A minibinder for a Leptospira PilZ domain protein

The target was a PilZ domain-containing protein from Leptospira. Its binding site lay mostly on beta strands, with an exposed strand edge beside a hydrophobic patch bordered by acidic residues.

The target sequence: MAPIQEKRKHVRVKPLENEPVEIHLMGTSLLDVLYASDISLGGVGIVAPNHFDEWDMNETVEILVALPGDLADFLAKGVIKQIGKKSKELGVYGVQFTAIGPKGKQDLQVYVNRMVRQGRVLN

The starting minibinder, 86 residues long: GLKSLDKEALQKKLLPEFKLVDVRVEGPMVYVDAVYEGKNEIHVAFNTDSDRFYYKLGPGAVIPNKDIVLFAKGIYKFVKKERALQ

This is the structural model for those sequences.
Amino acid sequence: MAPIQEKRKHVRVKPLENEPVEIHLMGTSLLDVLYASDISLGGVGIVAPNHFDEWDMNETVEILVALPGDLADFLAKGVIKQIGKKSKELGVYGVQFTAIGPKGKQDLQVYVNRMVRQGRVLN
Amino acid sequence: GLKSLDKEALQKKLLPEFKLVDVRVEGPMVYVDAVYEGKNEIHVAFNTDSDRFYYKLGPGAVIPNKDIVLFAKGIYKFVKKERALQ
Repeated sequence: MAPIQEKRKHVRVKPLENEPVEIHLMGTSLLDVLYASDISLGGVGIVAPNHFDEWDMNETVEILVALPGDLADFLAKGVIKQIGKKSKELGVYGVQFTAIGPKGKQDLQVYVNRMVRQGRVLN
Repeated sequence: GLKSLDKEALQKKLLPEFKLVDVRVEGPMVYVDAVYEGKNEIHVAFNTDSDRFYYKLGPGAVIPNKDIVLFAKGIYKFVKKERALQ
């Protein structure tokens, strides 16, 4: 694992509102269909209602990431590393990917590159 | 809103390892019962208002997590398409 100052080494991009990245977040008995606030090769920020307390810090999850357009959906494994509030109604769950297949990583890289070219980089 | 779902049409959209036992629509809820690989029961309740799935495996059932996700995704896409047509 890289030093703490290097743990965020992947550029993060914000999906366009008219081309959302759909997220199917799966736990032990629950699966939610939600949307990404941001995504990178290293993880995804997921927007959910604030009463969304079924998911805990360090919980292991299976994630289906549905990229828009001509890119295929891909499966990943991840861990919830951040739970924060966005507003009175919405929270954000930061998920760090722990496993992505080669094809999924390739498609995700293509998507990220497209968003960078469109100026959708987060600082 | 959604009135009914065609079980046989849904079956065609799912991984062949899943055999649908029953599909019921009750208000915003879609209930799907299936058997994976001949004996592994899965029971799904999908809330079409919240896009949330609840699922439960039968006693001793073992289904790979990736296949559960794909099962739910198949149901999700099928229901959303049918809701738009009805």

Every structure and binding outcome here was computed, and nothing was measured.

In the starting model, the binder's fourth strand paired with the target's strand edge through backbone hydrogen bonds to Ser29, Leu31 and Val33. The binder's second helix lay across target Met26, Leu31, Leu64 and Leu75, and formed salt bridges with target Glu22 and Asp73. Each step made one mutation in the parent sequence, meaning the best binder up to that point.

The first step changed Tyr55 to Ser in the fourth strand, and computed binding went down sharply. The tyrosine had rested against target Met26, Thr28, Ser29 and Leu30, and hydrogen bonded to the backbone of Gly27 and Thr28. With serine, the binder could not be placed reliably, perhaps because a small polar group left that surface uncovered.

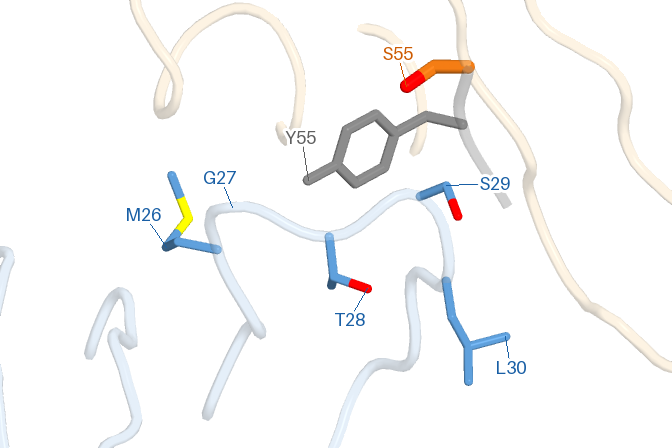
Tyr55 to Ser, with the old side chain in gray, the new one in orange, and target Met26 through Leu30 in blue. In every panel, a dashed line is a polar contact in that particular model; the text follows the consensus of the predictions, so the two can differ.

Next came Phe53 to Met in the same strand, and predicted affinity decreased greatly. The ring had covered target Leu31 and Val33, while its backbone paired with Leu31. No convincing bound arrangement remained. Methionine is hydrophobic too, so the rigid, flat shape of phenylalanine probably mattered.

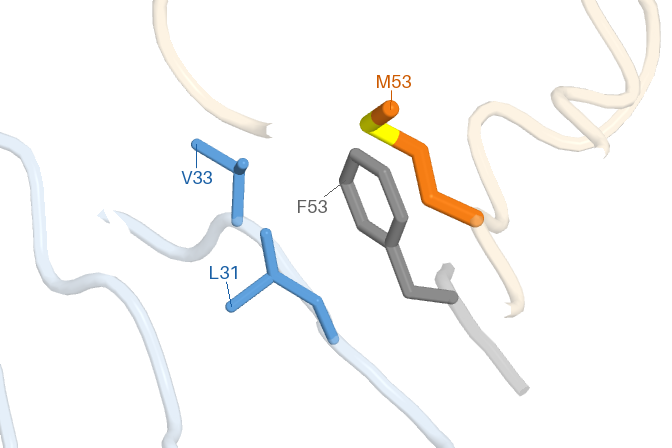
Phe53 to Met, beside target Leu31 and Val33.

Between those positions, Tyr54 to Gly was predicted to destabilize the complex severely. This tyrosine had leaned on target Leu30, and without it the binder's placement became uncertain. Glycine removes the side chain and also favors strands poorly, and either effect could have contributed.

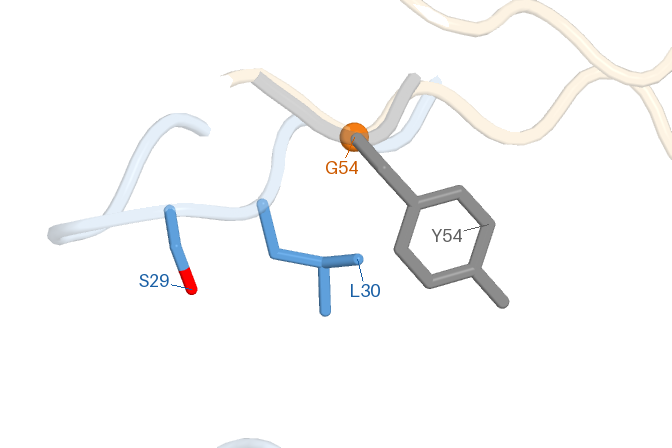
Tyr54 to Gly, overlaid on the parent's pose near target Ser29 and Leu30.

Step four changed Ser50 to Ile, in the loop leading into that strand, and computed binding went up sharply. Neither residue kept a steady contact with the target, so direct contacts did not explain the gain. Isoleucine favors an extended backbone and may have helped organize the start of the strand. This variant became the parent sequence.

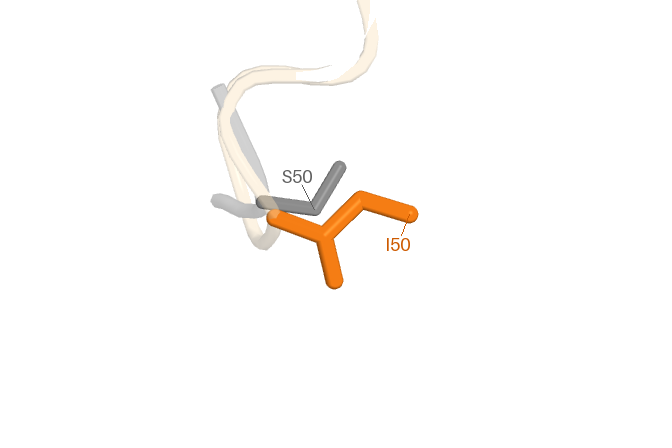
Ser50 to Ile, with no target residue close enough to be drawn.

In another loop, Pro16 to Lys left predicted affinity about the same. Neither side chain engaged the target, and the added charge and flexibility seemed to matter little there. The parent sequence kept proline.

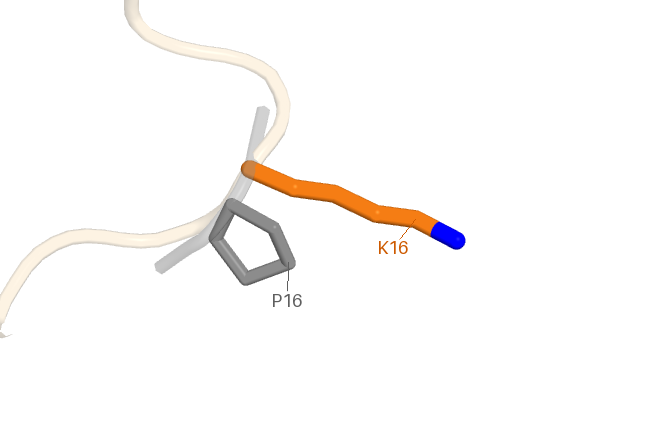
Pro16 to Lys, with no target residue near enough to show.

With Tyr55 to Asn, the modelled interaction got much weaker. Tyrosine's broad contact with target Met26 and the stretch around Ser29 gave way to a poorly defined complex. Asparagine can form hydrogen bonds, but like serine it offers little nonpolar surface, which was the likely problem.

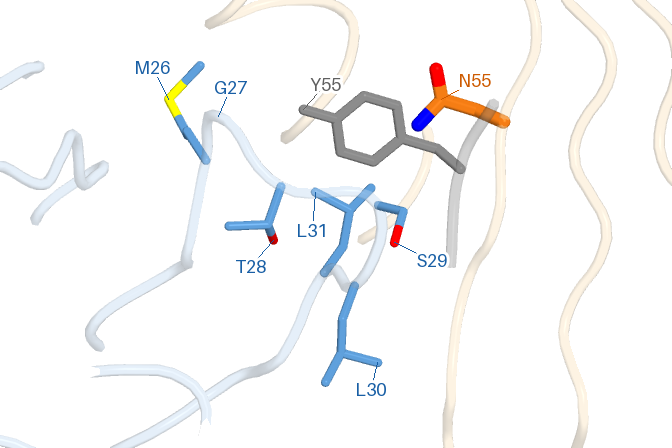
Tyr55 to Asn, alongside target Met26 through Leu31.

Step seven, Tyr76 to Ala in the second helix, was expected to reduce affinity greatly. In the parent, the ring lay against target His24 and Val33. The alanine variant had no dependable binding geometry. Since alanine suits a helix well, lost packing was a more plausible cause than damage to the helix.

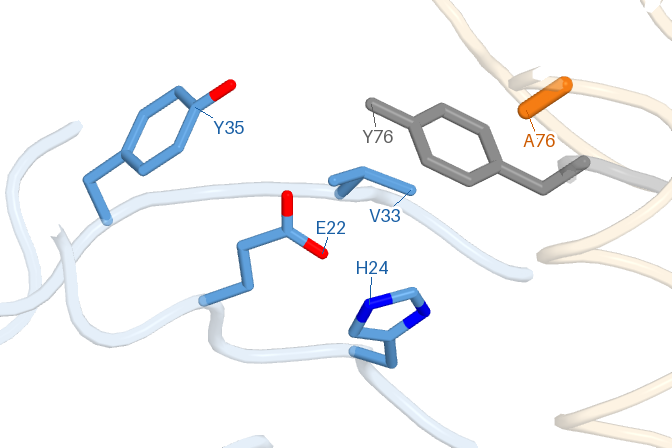
Tyr76 to Ala, facing target Glu22, His24, Val33 and Tyr35.

One helical turn away, Lys73 to Tyr made computed binding go down. Lysine had laid its hydrocarbon stem against target His24 and Leu64 and formed a salt bridge with Asp73 of the target. Tyrosine kept those neighbors but met the aspartate with packing and a hydrogen bond. Elsewhere, binder Asp51, Val69 and Leu70 gained packing, while binder Arg52 lost touch with target Phe52. The added packing apparently did not make up for the lost charge pair, and lysine stayed.

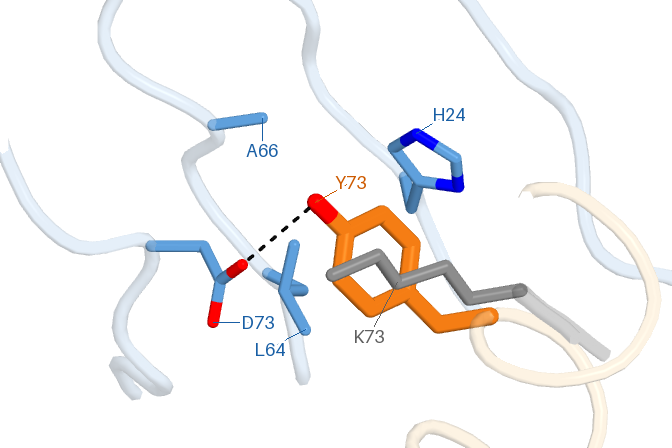
Lys73 to Tyr, among target His24, Leu64, Ala66 and Asp73.

Back in the strand, Phe53 to Gln brought a large decrease in predicted affinity. Phenylalanine had sat against target Leu31, whereas the variant had no clear bound position. A flexible polar amide was presumably a poor partner for that leucine.

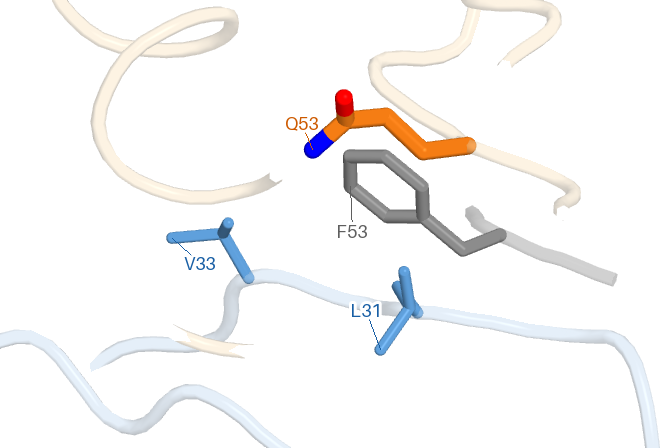
Phe53 to Gln, near target Leu31 and Val33.

Step ten repeated Tyr55 to Ser, now with Ile50 present, and again the modelled interaction got much weaker. In place of tyrosine's hold on target Met26 and the neighboring loop, there was no trustworthy interface. The favorable change at binder position 50 had not made serine tolerable.

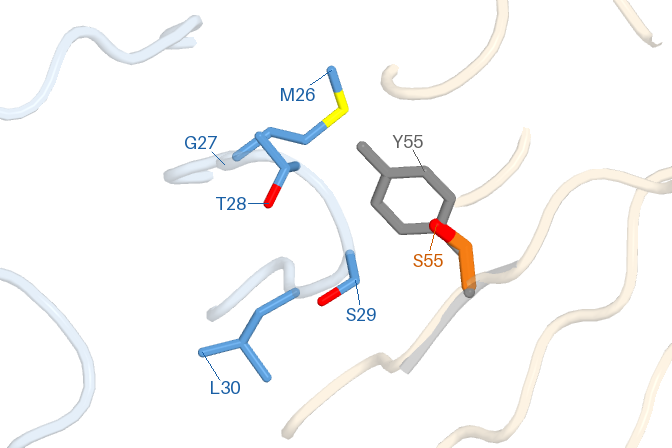
Tyr55 to Ser, superimposed on the parent's pose beside target Met26 through Leu30.

Tyr76 to Arg was predicted to destabilize the complex strongly. Arginine kept the contact with target Val33, gave up His24, and added a salt bridge to Glu22 and a hydrogen bond to Tyr35. Other contacts shifted too. Binder Asn65 gained a hydrogen bond to target Glu62, for example, but binder Arg52 lost its salt bridge to target Glu54, and binder Val69 and Lys73 parted from target Leu75 and Leu64, respectively. Together with the alanine result, this suggested that the ring's fit was worth more than new polar bonds.

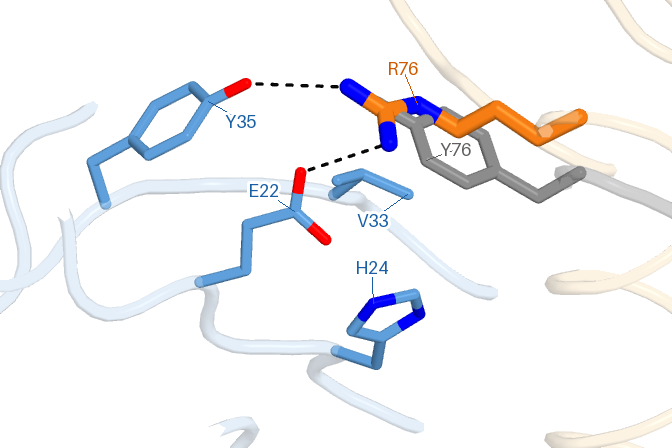
Tyr76 to Arg, with target Glu22, His24, Val33 and Tyr35.

Computed binding went down steeply with Phe53 to Leu. The ring that had met target Leu31 was gone, and the binder could not be positioned with confidence. Leucine, like methionine, preserved hydrophobic character, which strengthened the inference that this position needed phenylalanine's size or shape.

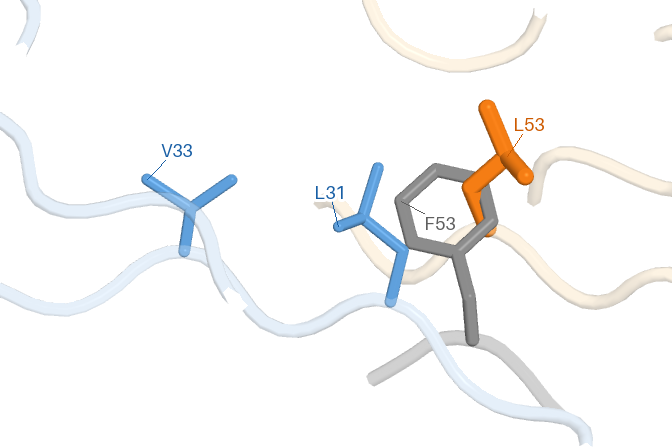
Phe53 to Leu, next to target Leu31 and Val33.

Step thirteen changed Tyr55 to Ile, and predicted affinity increased. Isoleucine retained packing against target Met26 and Ser29, along with the backbone pairing to Ser29. It gave up packing with Thr28 and Leu30 and the hydrogen bonds to Gly27 and Thr28, while binder Ile50 came into contact with target His51. Those hydrogen bonds therefore appeared dispensable. A hydrophobic side chain that favors strands and reaches Met26 seemed sufficient, and this variant became the parent sequence.

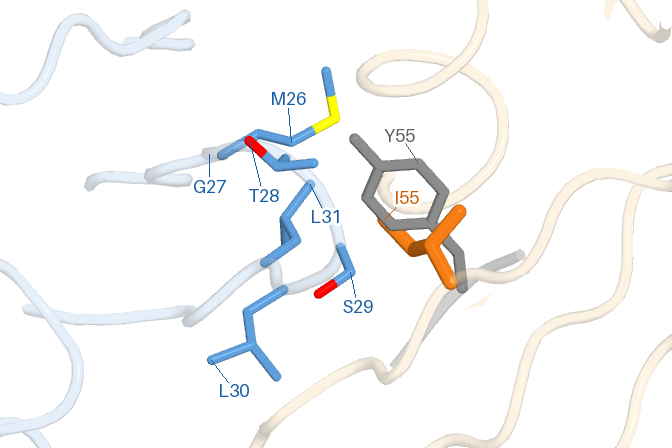
Tyr55 to Ile, against target Met26 through Leu31.

At the start of the strand, Asp51 to Met left computed binding essentially unchanged. Both residues made the same backbone hydrogen bond with target Val33, a bond that needs no particular side chain. Meanwhile, binder Lys80 replaced Lys77 as the salt bridge partner of target Glu22. The mutation was not kept.

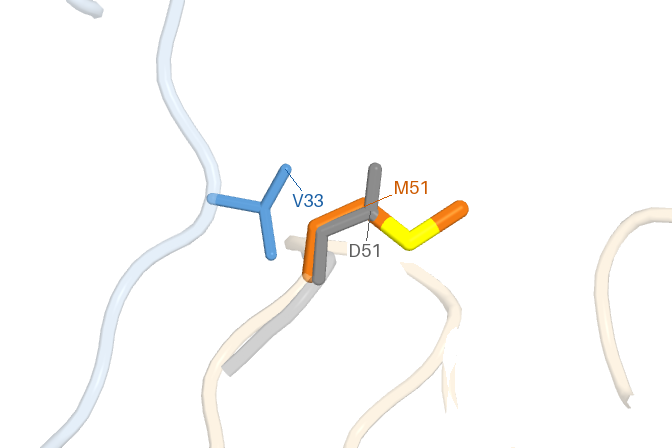
Asp51 to Met, beside target Val33.

After Ile55 to Leu, the modelled interaction was about as strong as before. Leucine preserved the contacts with target Met26 and Ser29 and also reached Leu30, while binder Tyr76 lost its packing against target Glu22. Either aliphatic side chain seemed able to serve here, and the parent sequence retained isoleucine.

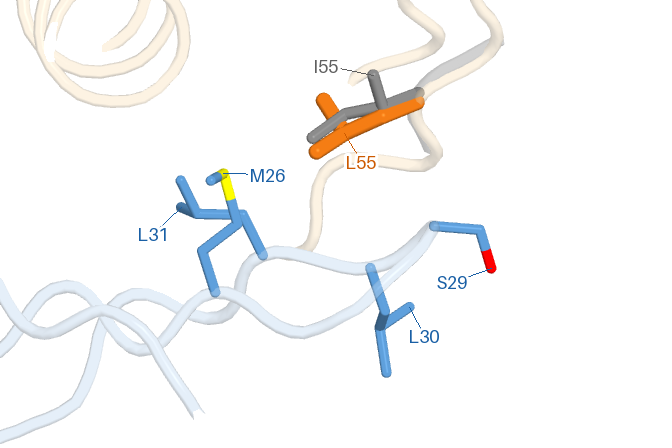
Ile55 to Leu, with target Met26, Ser29, Leu30 and Leu31.

In the second helix, Leu70 to Met was expected to make little difference to affinity. Leucine had touched target Leu75, whereas methionine found no lasting partner, and binder Arg52 gained packing against target His51. The leucine's contact was probably peripheral. The parent sequence stayed as it was.

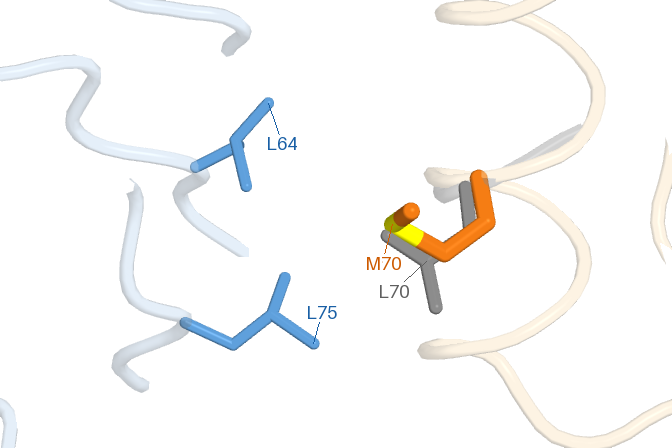
Leu70 to Met, near target Leu64 and Leu75.

Predicted affinity held roughly level with Lys66 to Arg, a turn earlier in that helix. Lysine had only grazed target Glu62 and Leu75. Arginine settled against Leu75, and binder Arg52 again picked up packing with target His51. The charge was conserved and the extra contact brought no evident benefit, so lysine remained.

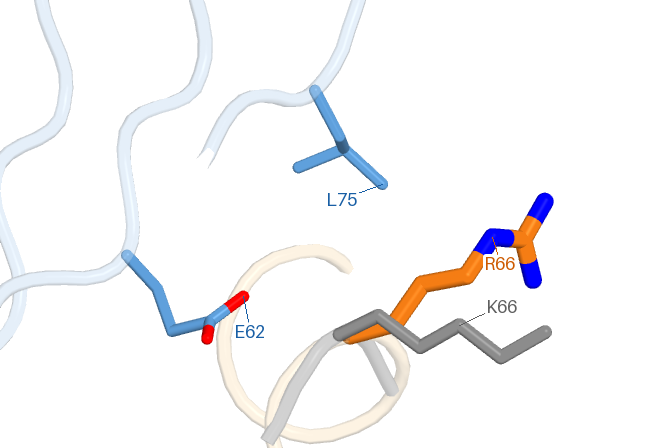
Lys66 to Arg, facing target Glu62 and Leu75.

Step eighteen, Ile55 to Thr, sent computed binding far down. Isoleucine had nestled against target Met26 and Ser29, but threonine yielded no reliable complex. Both residues branch at the beta carbon and suit strands, so strand preference alone seemed insufficient. Threonine is smaller and more polar, and it fared as serine and asparagine had.

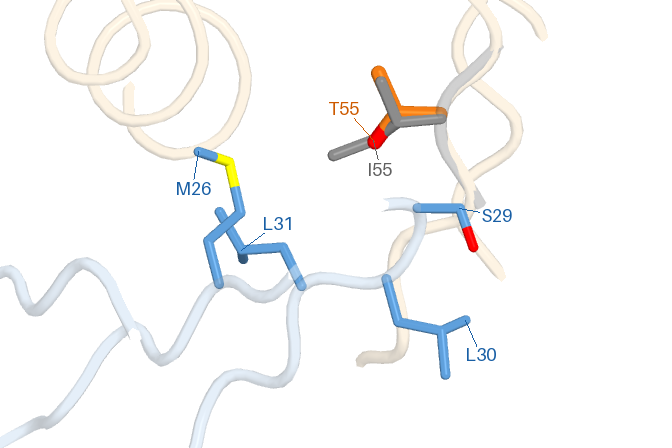
Ile55 to Thr, laid onto the parent's pose near target Met26, Ser29, Leu30 and Leu31.

Val69 to Ile, in the second helix, was predicted neither to stabilize nor to destabilize the complex appreciably. Both side chains contacted target Met26, Glu62, Leu64 and Leu75, although binder Tyr76 lost its packing with target Glu22 and His24. The patch apparently accepted the extra carbon without any net gain, and valine was retained.

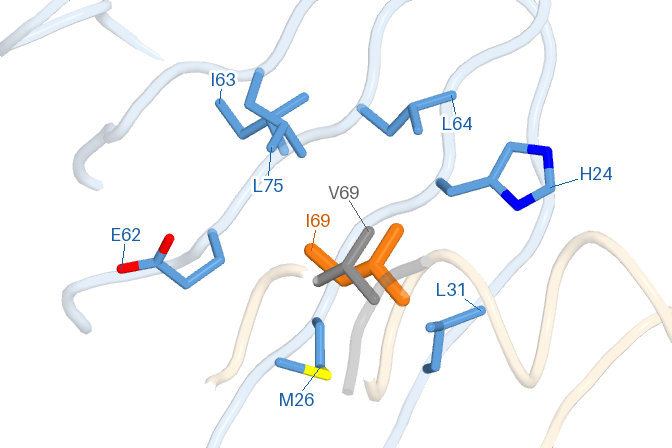
Val69 to Ile, among target residues including Met26, Glu62, Leu64 and Leu75.

The best design overall carried Ser50 to Ile and Tyr55 to Ile, and its predicted affinity was much higher than that of the start.

Its sequence: GLKSLDKEALQKKLLPEFKLVDVRVEGPMVYVDAVYEGKNEIHVAFNTDIDRFYIKLGPGAVIPNKDIVLFAKGIYKFVKKERALQ

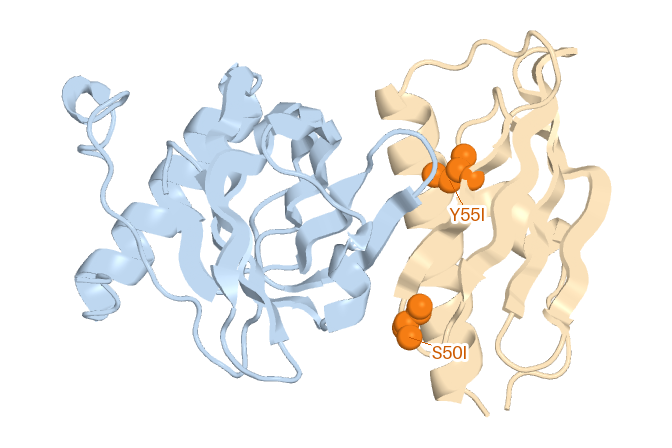
The final complex, with the target in pale blue, the binder in pale orange, and the side chains that differ from the start as orange spheres.

For this target, the predictions favored a binder strand paired with the backbone of target Ser29, Leu31 and Val33 and supported by substantial side chains. They preferred phenylalanine at binder position 53 over methionine, leucine or glutamine, and tyrosine at 54 over glycine. At 55 they favored a sizeable hydrophobic group against target Met26, with isoleucine and leucine about equal and tyrosine workable. Isoleucine at 50 was strongly preferred to serine, for reasons the contacts left unclear.

Along the helix, the predictions favored valine or isoleucine at binder position 69 over the hydrophobic patch, lysine at 73 paired with target Asp73, and tyrosine at 76 against target His24 and Val33. Binder positions 16, 51, 66 and 70 each tolerated the one substitution tried. The changes to avoid, by these predictions, were small polar residues at 55, glycine at 54, loss of the rings at 53 and 76, and trading the charge at 73 for aromatic bulk.